The target is a putative uroporphyrin-III C-methyltransferase from Pseudomonadota: MAPIALQRVYDVRAPFSPHTFLTDRLWPRGIAKARLEGVSWLKEVAPSTALRQAFHHAQLDWPAFVARYRDELAVNPRAWLPLVLLLRQGESLTLLYGSRDSQCNQAVALRDWLLEQLSAGE

The starting binder is a nanobody of 118 residues: EVQLVESGGGVVQPGGSLRLSCAASGFTISDYLIAWYRQAAGIERELIASIFNGGGTAYVDSVKGRFTISRDNSENTMYLQMNSLRAEDTGLYYCARHDEDEPDYAYWGQGTLVTVSS

Predicted structure:
Amino acid sequence: MAPIALQRVYDVRAPFSPHTFLTDRLWPRGIAKARLEGVSWLKEVAPSTALRQAFHHAQLDWPAFVARYRDELAVNPRAWLPLVLLLRQGESLTLLYGSRDSQCNQAVALRDWLLEQLSAGE
Amino acid sequence: EVQLVESGGGVVQPGGSLRLSCAASGFTISDYLIAWYRQAAGIERELIASIFNGGGTAYVDSVKGRFTISRDNSENTMYLQMNSLRAEDTGLYYCARHDEDEPDYAYWGQGTLVTVSS
């Protein structure tokens, strides 16, 4: 079973599955708030503004971005521990992201982080 | 100014119930992940229950099935209904909102004491 699904915010519509989270720091352009009713906007798990901008402007490659994002997550467990609790209880999560790159975006890195924390807590 | 004020603590016997409140001001409670923590003597604060912006909830195993987190958006207040209380539930209970800009910083209330003793 795939406990964490990743979906691009522009490709989805209500109704949302339980435990659907928008993980971007900035609200997606062109998406009305009502379109995402029921989604939890968790800005606190998103990469910092500086990190997002450095990656967006190609100042970091993907591995370097991932390494720095993981450092940010490690010092901020209050932001993501509730998500790990859901996973421990057998719930599935859906993480929404705005990027056009389905392979190299922050939701991919966050999913990998959460799965690692889940495994470490066993 | 962001403020959180807990209330509803007290002394109960094992098996009893309490309902805690967390009144929020300076922000809209439904815009943030809000959580309950507890602190027993000599131990760090531990997360026990969370309510997400969209209304979903998460619990640690030790309270799941006994505690229910909820909120009333019209009163800007979060609640923790605690049933089947045990001696190990004794502690100071805090509500907290994470700061979205500063790592590992949260806004805390002053705490409300729950004592479970016979």
């Amino acid at each position: 079973m795939a406990p964490i699904a990743l979906q691009r915010v522009y490709d989805v519509r209500a109704p949302f599955s339980p435990h659907t989270f928008l993980t971007d720091r900035l609200w997606p352009r062109g998406i009305a708030k009502a379109r995402l009713e029921g989604v939890s906007w968790l800005k606190e798990v998103a990469p910092s503004t500086a990190l997002r901008q450095a990656f967006h402007h190609a100042q970091l490659d993907w591995p370097a971005f991932v390494a720095r994002y993981r450092d940010e997550l490690a010092v901020n467990p209050r932001a993501w521990l509730p998500l790990v609790l859901l996973l421990r209880q057998g719930e599935s999560l859906t993480l929404l992201y705005g990027s056009r790159d389905s392979q190299c975006n922050q939701a991919v890195a966050l999913r990998d982080w959460l799965l690692e924390q889940l495994s470490a807590g066993e | 100014e962001v403020q959180l004020v807990e209330s509803g603590g007290g002394v109960v016997q094992p098996g009893g119930s309490l309902r805690l409140s967390c009144a929020a001001s300076g922000f809209t409670i439904s815009d943030y992940l809000i959580a309950w923590y507890r602190q027993a003597a000599g131990i760090e604060r531990e997360l026990i229950a969370s309510i997400f912006n969209g209304g979903g909830t998460a619990y640690v195993d030790s309270v799941k099935g006994r505690f229910t987190i909820s909120r009333d958006n019209s009163e800007n207040t979060m609640y923790l209904q605690m049933n089947s209380l045990r001696a190990e539930d004794t502690g100071l209970y805090y509500c907290a909102r994470h700061d979205e800009d500063e790592p590992d910083y949260a806004y805390w209330g002053q705490g409300t004491l729950v004592t479970v003793s016979s």

The site combines a hydrophobic patch (target Phe21, Pro82, Leu83, Leu85 and Leu86) with a polar flank that includes Arg25, Lys43, Glu44, Asn76 and Arg78. The binder's CDR2 loop and nearby framework cover the patch, while CDR3 lies along the flank. Numbering runs sequentially along each chain and follows no antibody scheme. All structures and binding changes here are computed predictions, not laboratory observations. Each variant is built from, and compared with, the baseline, meaning the best design so far.

The first variant puts aspartate in place of Asn53, which rests against target Ser40 and hydrogen-bonds to the Trp41 backbone. Its predicted grip is far tighter, and it becomes the baseline. Aspartate keeps both contacts and also packs against Trp41, while binder Asp31 and Leu33 gain contacts and His98 loses its bond to target Asn76. A negative charge may suit the neighbourhood of target Lys43, but the local contacts hardly explain so large a gain.

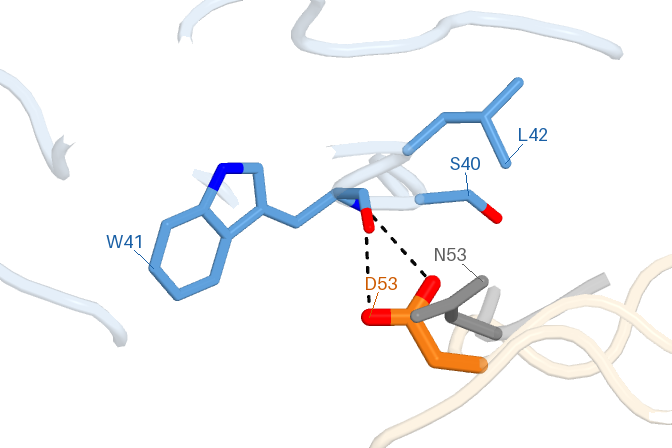
Aspartate (orange) in place of Asn53 (gray), with target Ser40, Trp41 and Leu42 in blue. Throughout, dashed lines are the polar contacts of just the one model drawn; the text counts only contacts that most of the models share.

The next variant restores asparagine in place of Asp53 and puts proline in place of His98 and serine in place of Glu100. Asp53 touches target Ser40 and Trp41; His98 meets Glu44, Arg78 and Ala79; Glu100 meets Arg25 and Lys43. The prediction classes the set as affinity-enhancing, and all three carry forward. Asn53 keeps the same partners, Pro98 touches only Arg78, and the Ser100 backbone bonds to Glu44. Proline may stiffen CDR3, though no single replacement can take the credit.

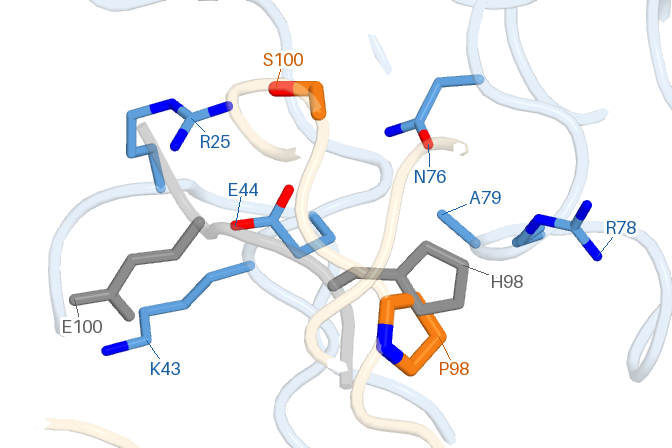
Proline in place of His98 and serine in place of Glu100, with target Arg25, Lys43, Glu44 and Arg78.

Arginine in place of Tyr105 removes a ring that lies against target Val75. Interaction is predicted to be favoured, and the baseline adopts it. Arginine only grazes target Arg78, but binder Pro98, Ser100 and Pro103 gain contacts with Glu44, Arg25 and Glu72 respectively, suggesting that the benefit comes from the loop resettling.

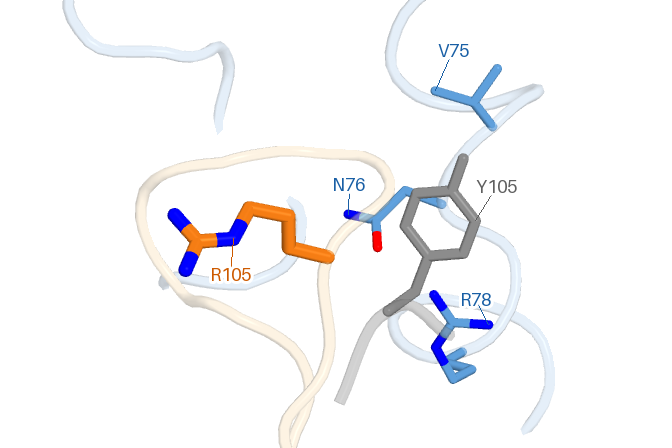
Arginine in place of Tyr105, with target Val75, Asn76 and Arg78.

Ser100 now bonds to target Arg25 through its backbone. If the binder takes on leucine in its place, engagement is expected to be preserved, so the baseline stands. Leucine keeps the bond, which needs no particular side chain, and adds packing against target Lys43 and Glu44. Contacts lost by binder Pro98 and Pro103 may offset that addition.

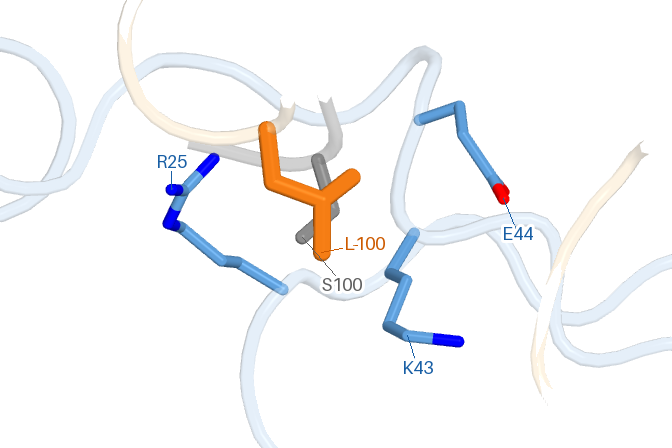
Leucine in place of Ser100, with target Arg25, Lys43 and Glu44.

Another variant has lysine in place of Ser50, tyrosine in place of Asp101 and glutamate in place of Arg105. The old residues respectively touch target Pro82, form a salt bridge with Arg25 and brush Arg78. Once these are introduced, the modelled interaction weakens sharply, and the binder cannot be placed reliably. A long charged side chain at the hydrophobic patch and a lost salt bridge are plausible causes, but cannot be separated.

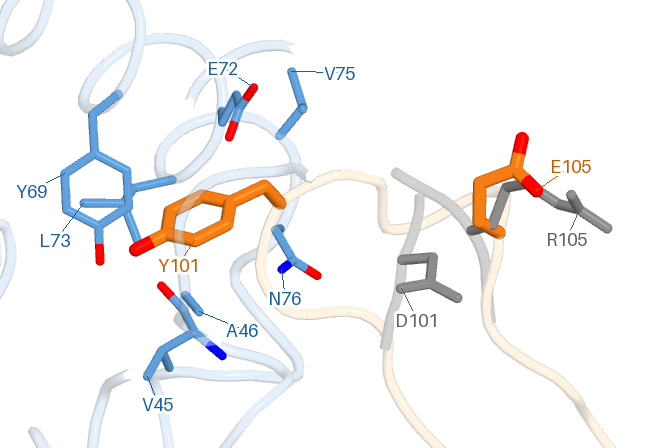
Tyrosine in place of Asp101 and glutamate in place of Arg105, laid onto the baseline's pose, with target Val45, Glu72, Val75 and Asn76.

Glutamine in place of Tyr32 alters a CDR1 residue that lightly touches target Lys43 and Glu44. The predicted grip is looser, so tyrosine stays. Glutamine grazes only Glu44, and binder Asn53 loses its packing against target Trp41. The ring may help support the neighbouring loops.

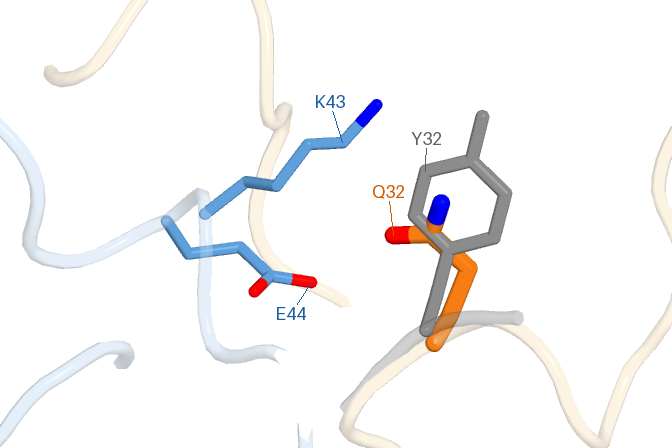
Glutamine in place of Tyr32, with target Lys43 and Glu44.

Next come aspartate in place of Ser100, arginine in place of Pro103 and aspartate in place of Ala106. Ser100 bonds to target Arg25, Pro103 rests on Glu72 and Asn76, and Ala106 on Arg78. The combination is computed to be affinity-reducing and is set aside. Asp106 gains a salt bridge with Arg78, but positions 100 and 103 lose steady contact with the target, which probably outweighs it.

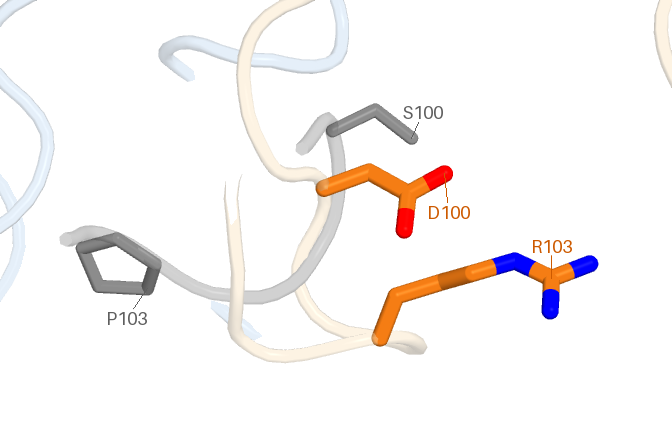
Arginine in place of Pro103 and aspartate in place of Ser100, with the old binder laid onto the new pose and no target residue near enough to draw.

Pro98 sits against target Glu44 and Arg78. With lysine in its place, interaction is predicted to be strongly disfavoured, and proline stays. Lysine keeps both contacts and adds a hydrogen bond to target Asn76, while binder Pro103 leaves Glu72. The cost may lie in a more flexible loop or in positive charge beside Arg78.

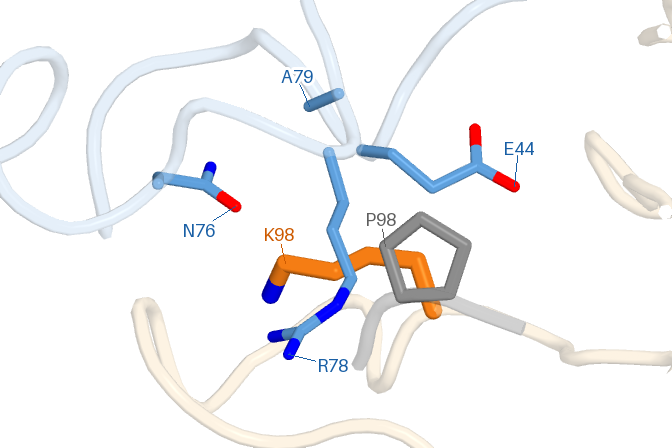
Lysine in place of Pro98, with target Glu44, Asn76, Arg78 and Ala79.

Aspartate in place of Tyr32 returns to the ring that skims target Lys43 and Glu44. Engagement is expected to be severely impaired, and the replacement is dropped. The new carboxylate lies close to that of Glu44, so repulsion probably compounds the loss of the ring.

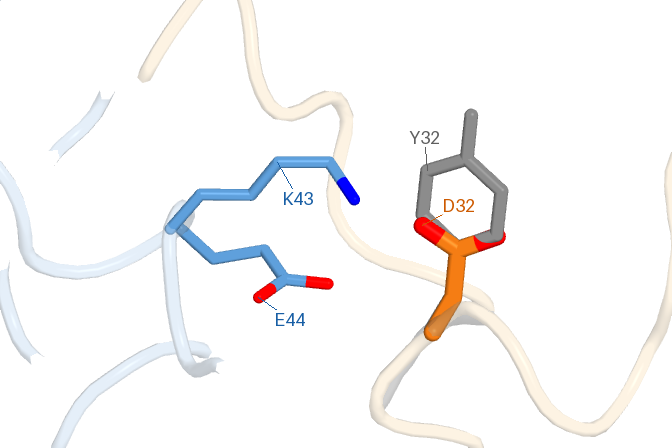
Aspartate in place of Tyr32, with target Lys43 and Glu44.

Once histidine is introduced in place of Tyr32, beside the same two target residues, the modelled interaction persists essentially unaltered, and the baseline stands. Histidine hydrogen-bonds to target Glu44. Taken with glutamine and aspartate, this suggests that the position prefers an aromatic ring and no negative charge.

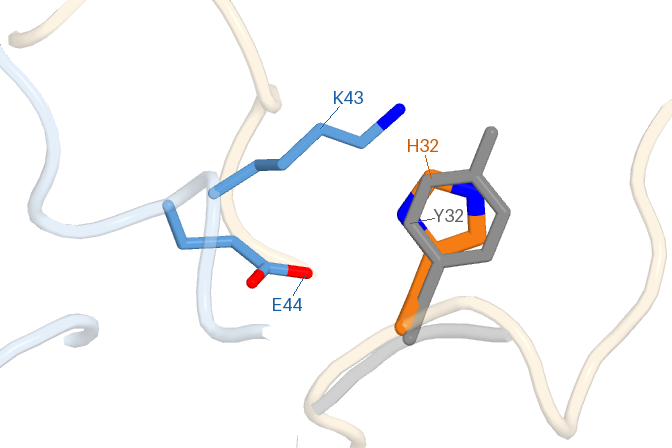
Histidine in place of Tyr32, with target Lys43 and Glu44.

A further variant puts phenylalanine in place of Pro98, glutamate in place of Ser100 and arginine in place of Pro103. Pro98 touches target Glu44 and Arg78, Ser100 bonds to Arg25, and Pro103 meets Glu72 and Asn76. The predicted grip is far looser, and none is kept. Glu100 and Arg103 form salt bridges with target Lys43 and Glu72, but Arg103 also approaches the like-charged Arg25, and binder Leu33, Asp104 and Ala106 lose packing. That repulsion and the removal of two prolines may cost more than the bridges return.

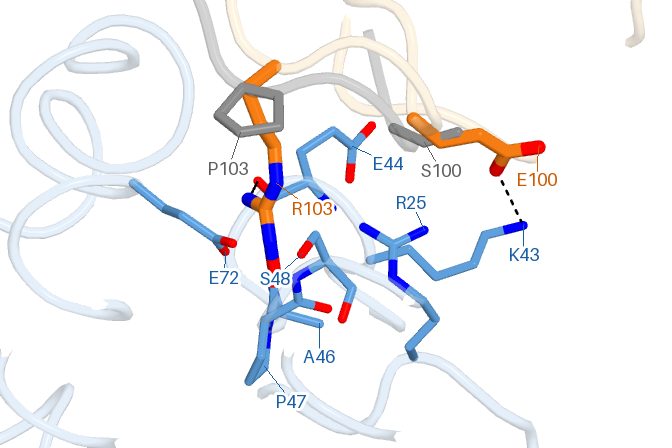
Arginine in place of Pro103 and glutamate in place of Ser100, with target Arg25, Lys43, Glu44 and Glu72.

Serine in place of Phe52 changes a residue that contacts target Phe21, Pro82, Leu83 and Leu86. The prediction classes it as strongly affinity-reducing, so phenylalanine stays. No dependable bound arrangement emerges, presumably because a small polar side chain cannot fill the hydrophobic space that the ring occupies.

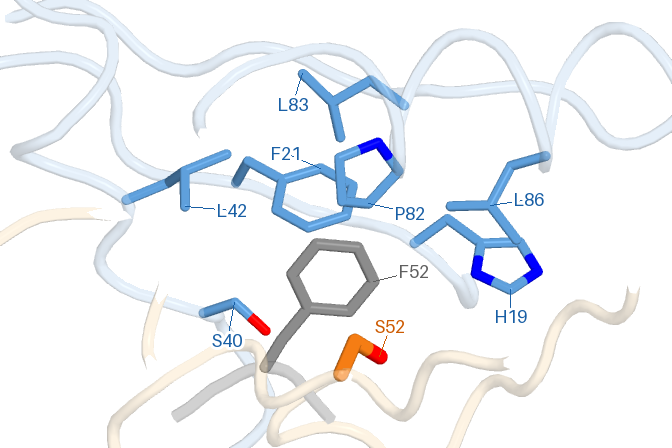
Serine in place of Phe52, with target Phe21, Pro82, Leu83 and Leu86.

Serine in place of Asn53 comes together with glycine in place of Asp104. Asn53 touches target Ser40 and Trp41, and Asp104 rests on Val75. Under this variant, interaction is predicted to be favoured, and both join the baseline. Serine keeps the bond to the Trp41 backbone, the glycine backbone bonds to target Asn76 and Arg78, and binder Tyr32 settles against Lys43. Glycine's flexibility may let CDR3 fit more closely, although neither replacement is tested alone.

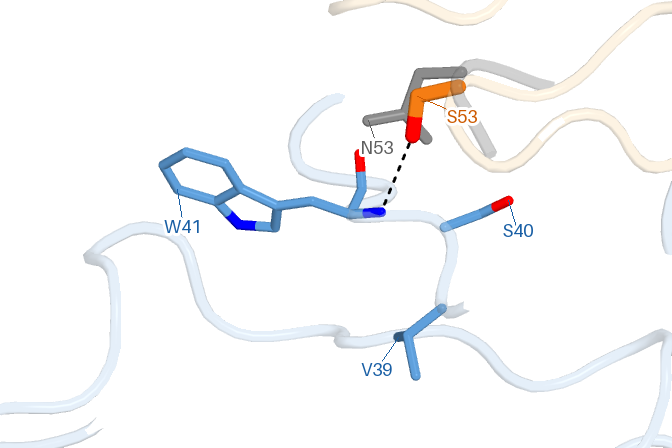
Serine in place of Asn53, with target Val39, Ser40 and Trp41.

The next variant has lysine in place of Ser53, phenylalanine in place of Tyr59 and phenylalanine in place of Ser100. The old residues hydrogen-bond to target Trp41, Gln89 and Arg25 respectively, and Ser100 also touches Lys43. Engagement is expected to be greatly impaired, leaving the baseline unchanged. Both phenylalanines keep their backbone bonds, but Lys53 trades the Trp41 bond for packing against target Ser40, and binder Asp31 and Tyr32 lose hold of Lys43. This points toward the lysine without isolating it.

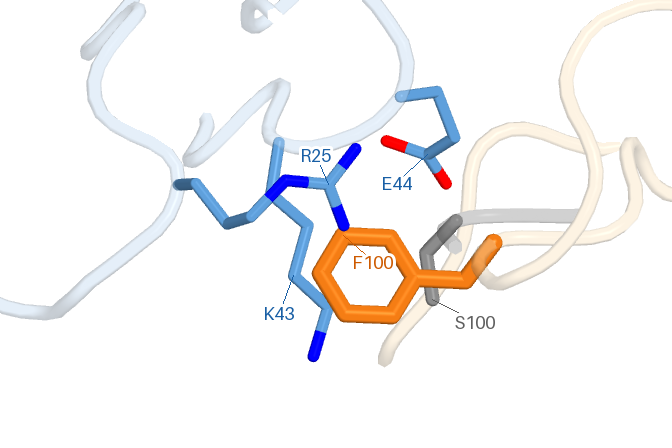
Phenylalanine in place of Ser100, with target Arg25, Lys43 and Glu44.

Aspartate in place of Ser100, which contacts target Arg25 and Lys43, now appears alone. The modelled interaction persists at about the same strength, and serine stays. Aspartate keeps both contacts, and binder Asp101 gains bonds to target Thr49 with no evident benefit. As with leucine, the backbone seems to matter more here than the side chain.

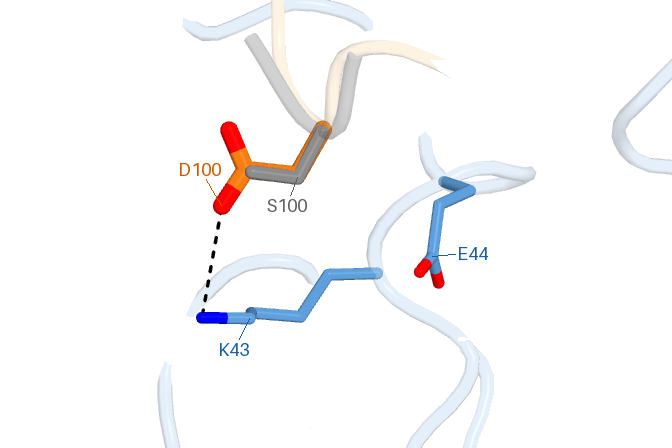
Aspartate in place of Ser100, with target Lys43 and Glu44.

Another variant combines serine in place of Phe52, serine in place of Ala58 and histidine in place of Pro103. Phe52 sits in the hydrophobic patch, Ala58 touches target Leu86, and Pro103 meets Ser48, Glu72 and Asn76. The predicted grip is far looser, and the set is dropped. The binder has no trustworthy placement, and losing Phe52 could suffice to explain this, since serine there has the same effect alone.

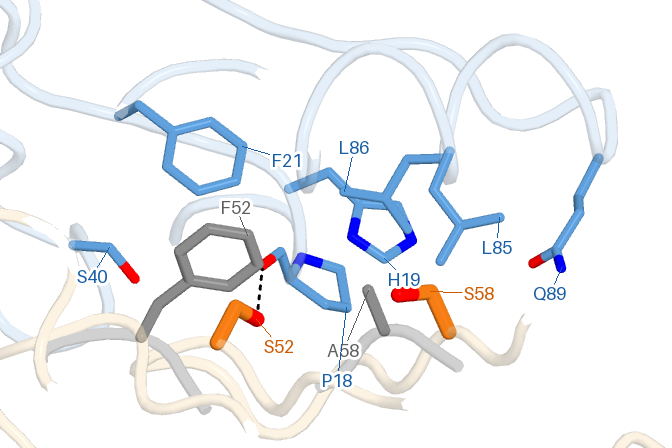
Serines in place of Phe52 and Ala58, with target Phe21, Leu85, Leu86 and Gln89.

The best design overall differs from the start by Ser53, Pro98, Ser100, Gly104 and Arg105. Its interface is confidently modelled, and its predicted binding is far better than that of the starting nanobody.

Its sequence is: EVQLVESGGGVVQPGGSLRLSCAASGFTISDYLIAWYRQAAGIERELIASIFSGGGTAYVDSVKGRFTISRDNSENTMYLQMNSLRAEDTGLYYCARPDSDEPGRAYWGQGTLVTVSS

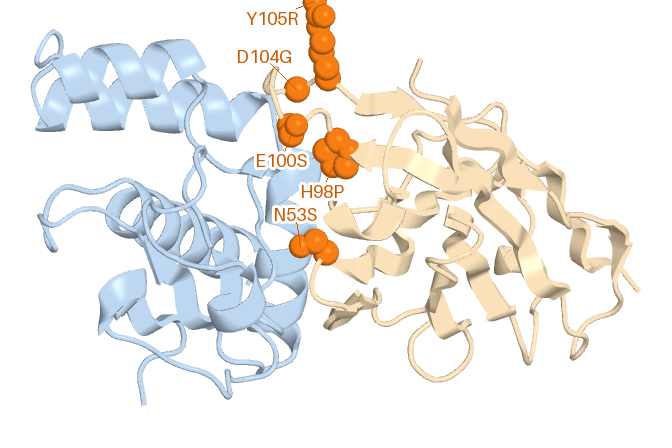
The final complex, with the target pale blue, the binder pale orange and the side chains that differ from the start as orange spheres.

The predictions favour a binder that anchors a large hydrophobic side chain, here Phe52, among target Phe21, Pro82, Leu83 and Leu86, with small residues alongside at binder positions 50 and 58. Position 53 suits a short polar residue, such as aspartate or serine, that bonds to the target's Trp41 backbone, and position 32 suits tyrosine or histidine. In CDR3, the preferred designs appear to rely on loop shape: Pro98 and Pro103 pack against the polar flank, Gly104 offers its backbone, and Asp101 pairs with target Arg25. Arginine outranks tyrosine at binder position 105, while position 100 accepts serine, leucine or aspartate.

The predictions disfavour a small polar residue at binder position 52, negative charge at 32 and lysine at 98. Less certainly, because they appear only in combinations, they also disfavour lysine at 50 or 53 and the loss of Pro103. An added salt bridge or hydrogen bond does not ensure better predicted binding when the surrounding fit suffers.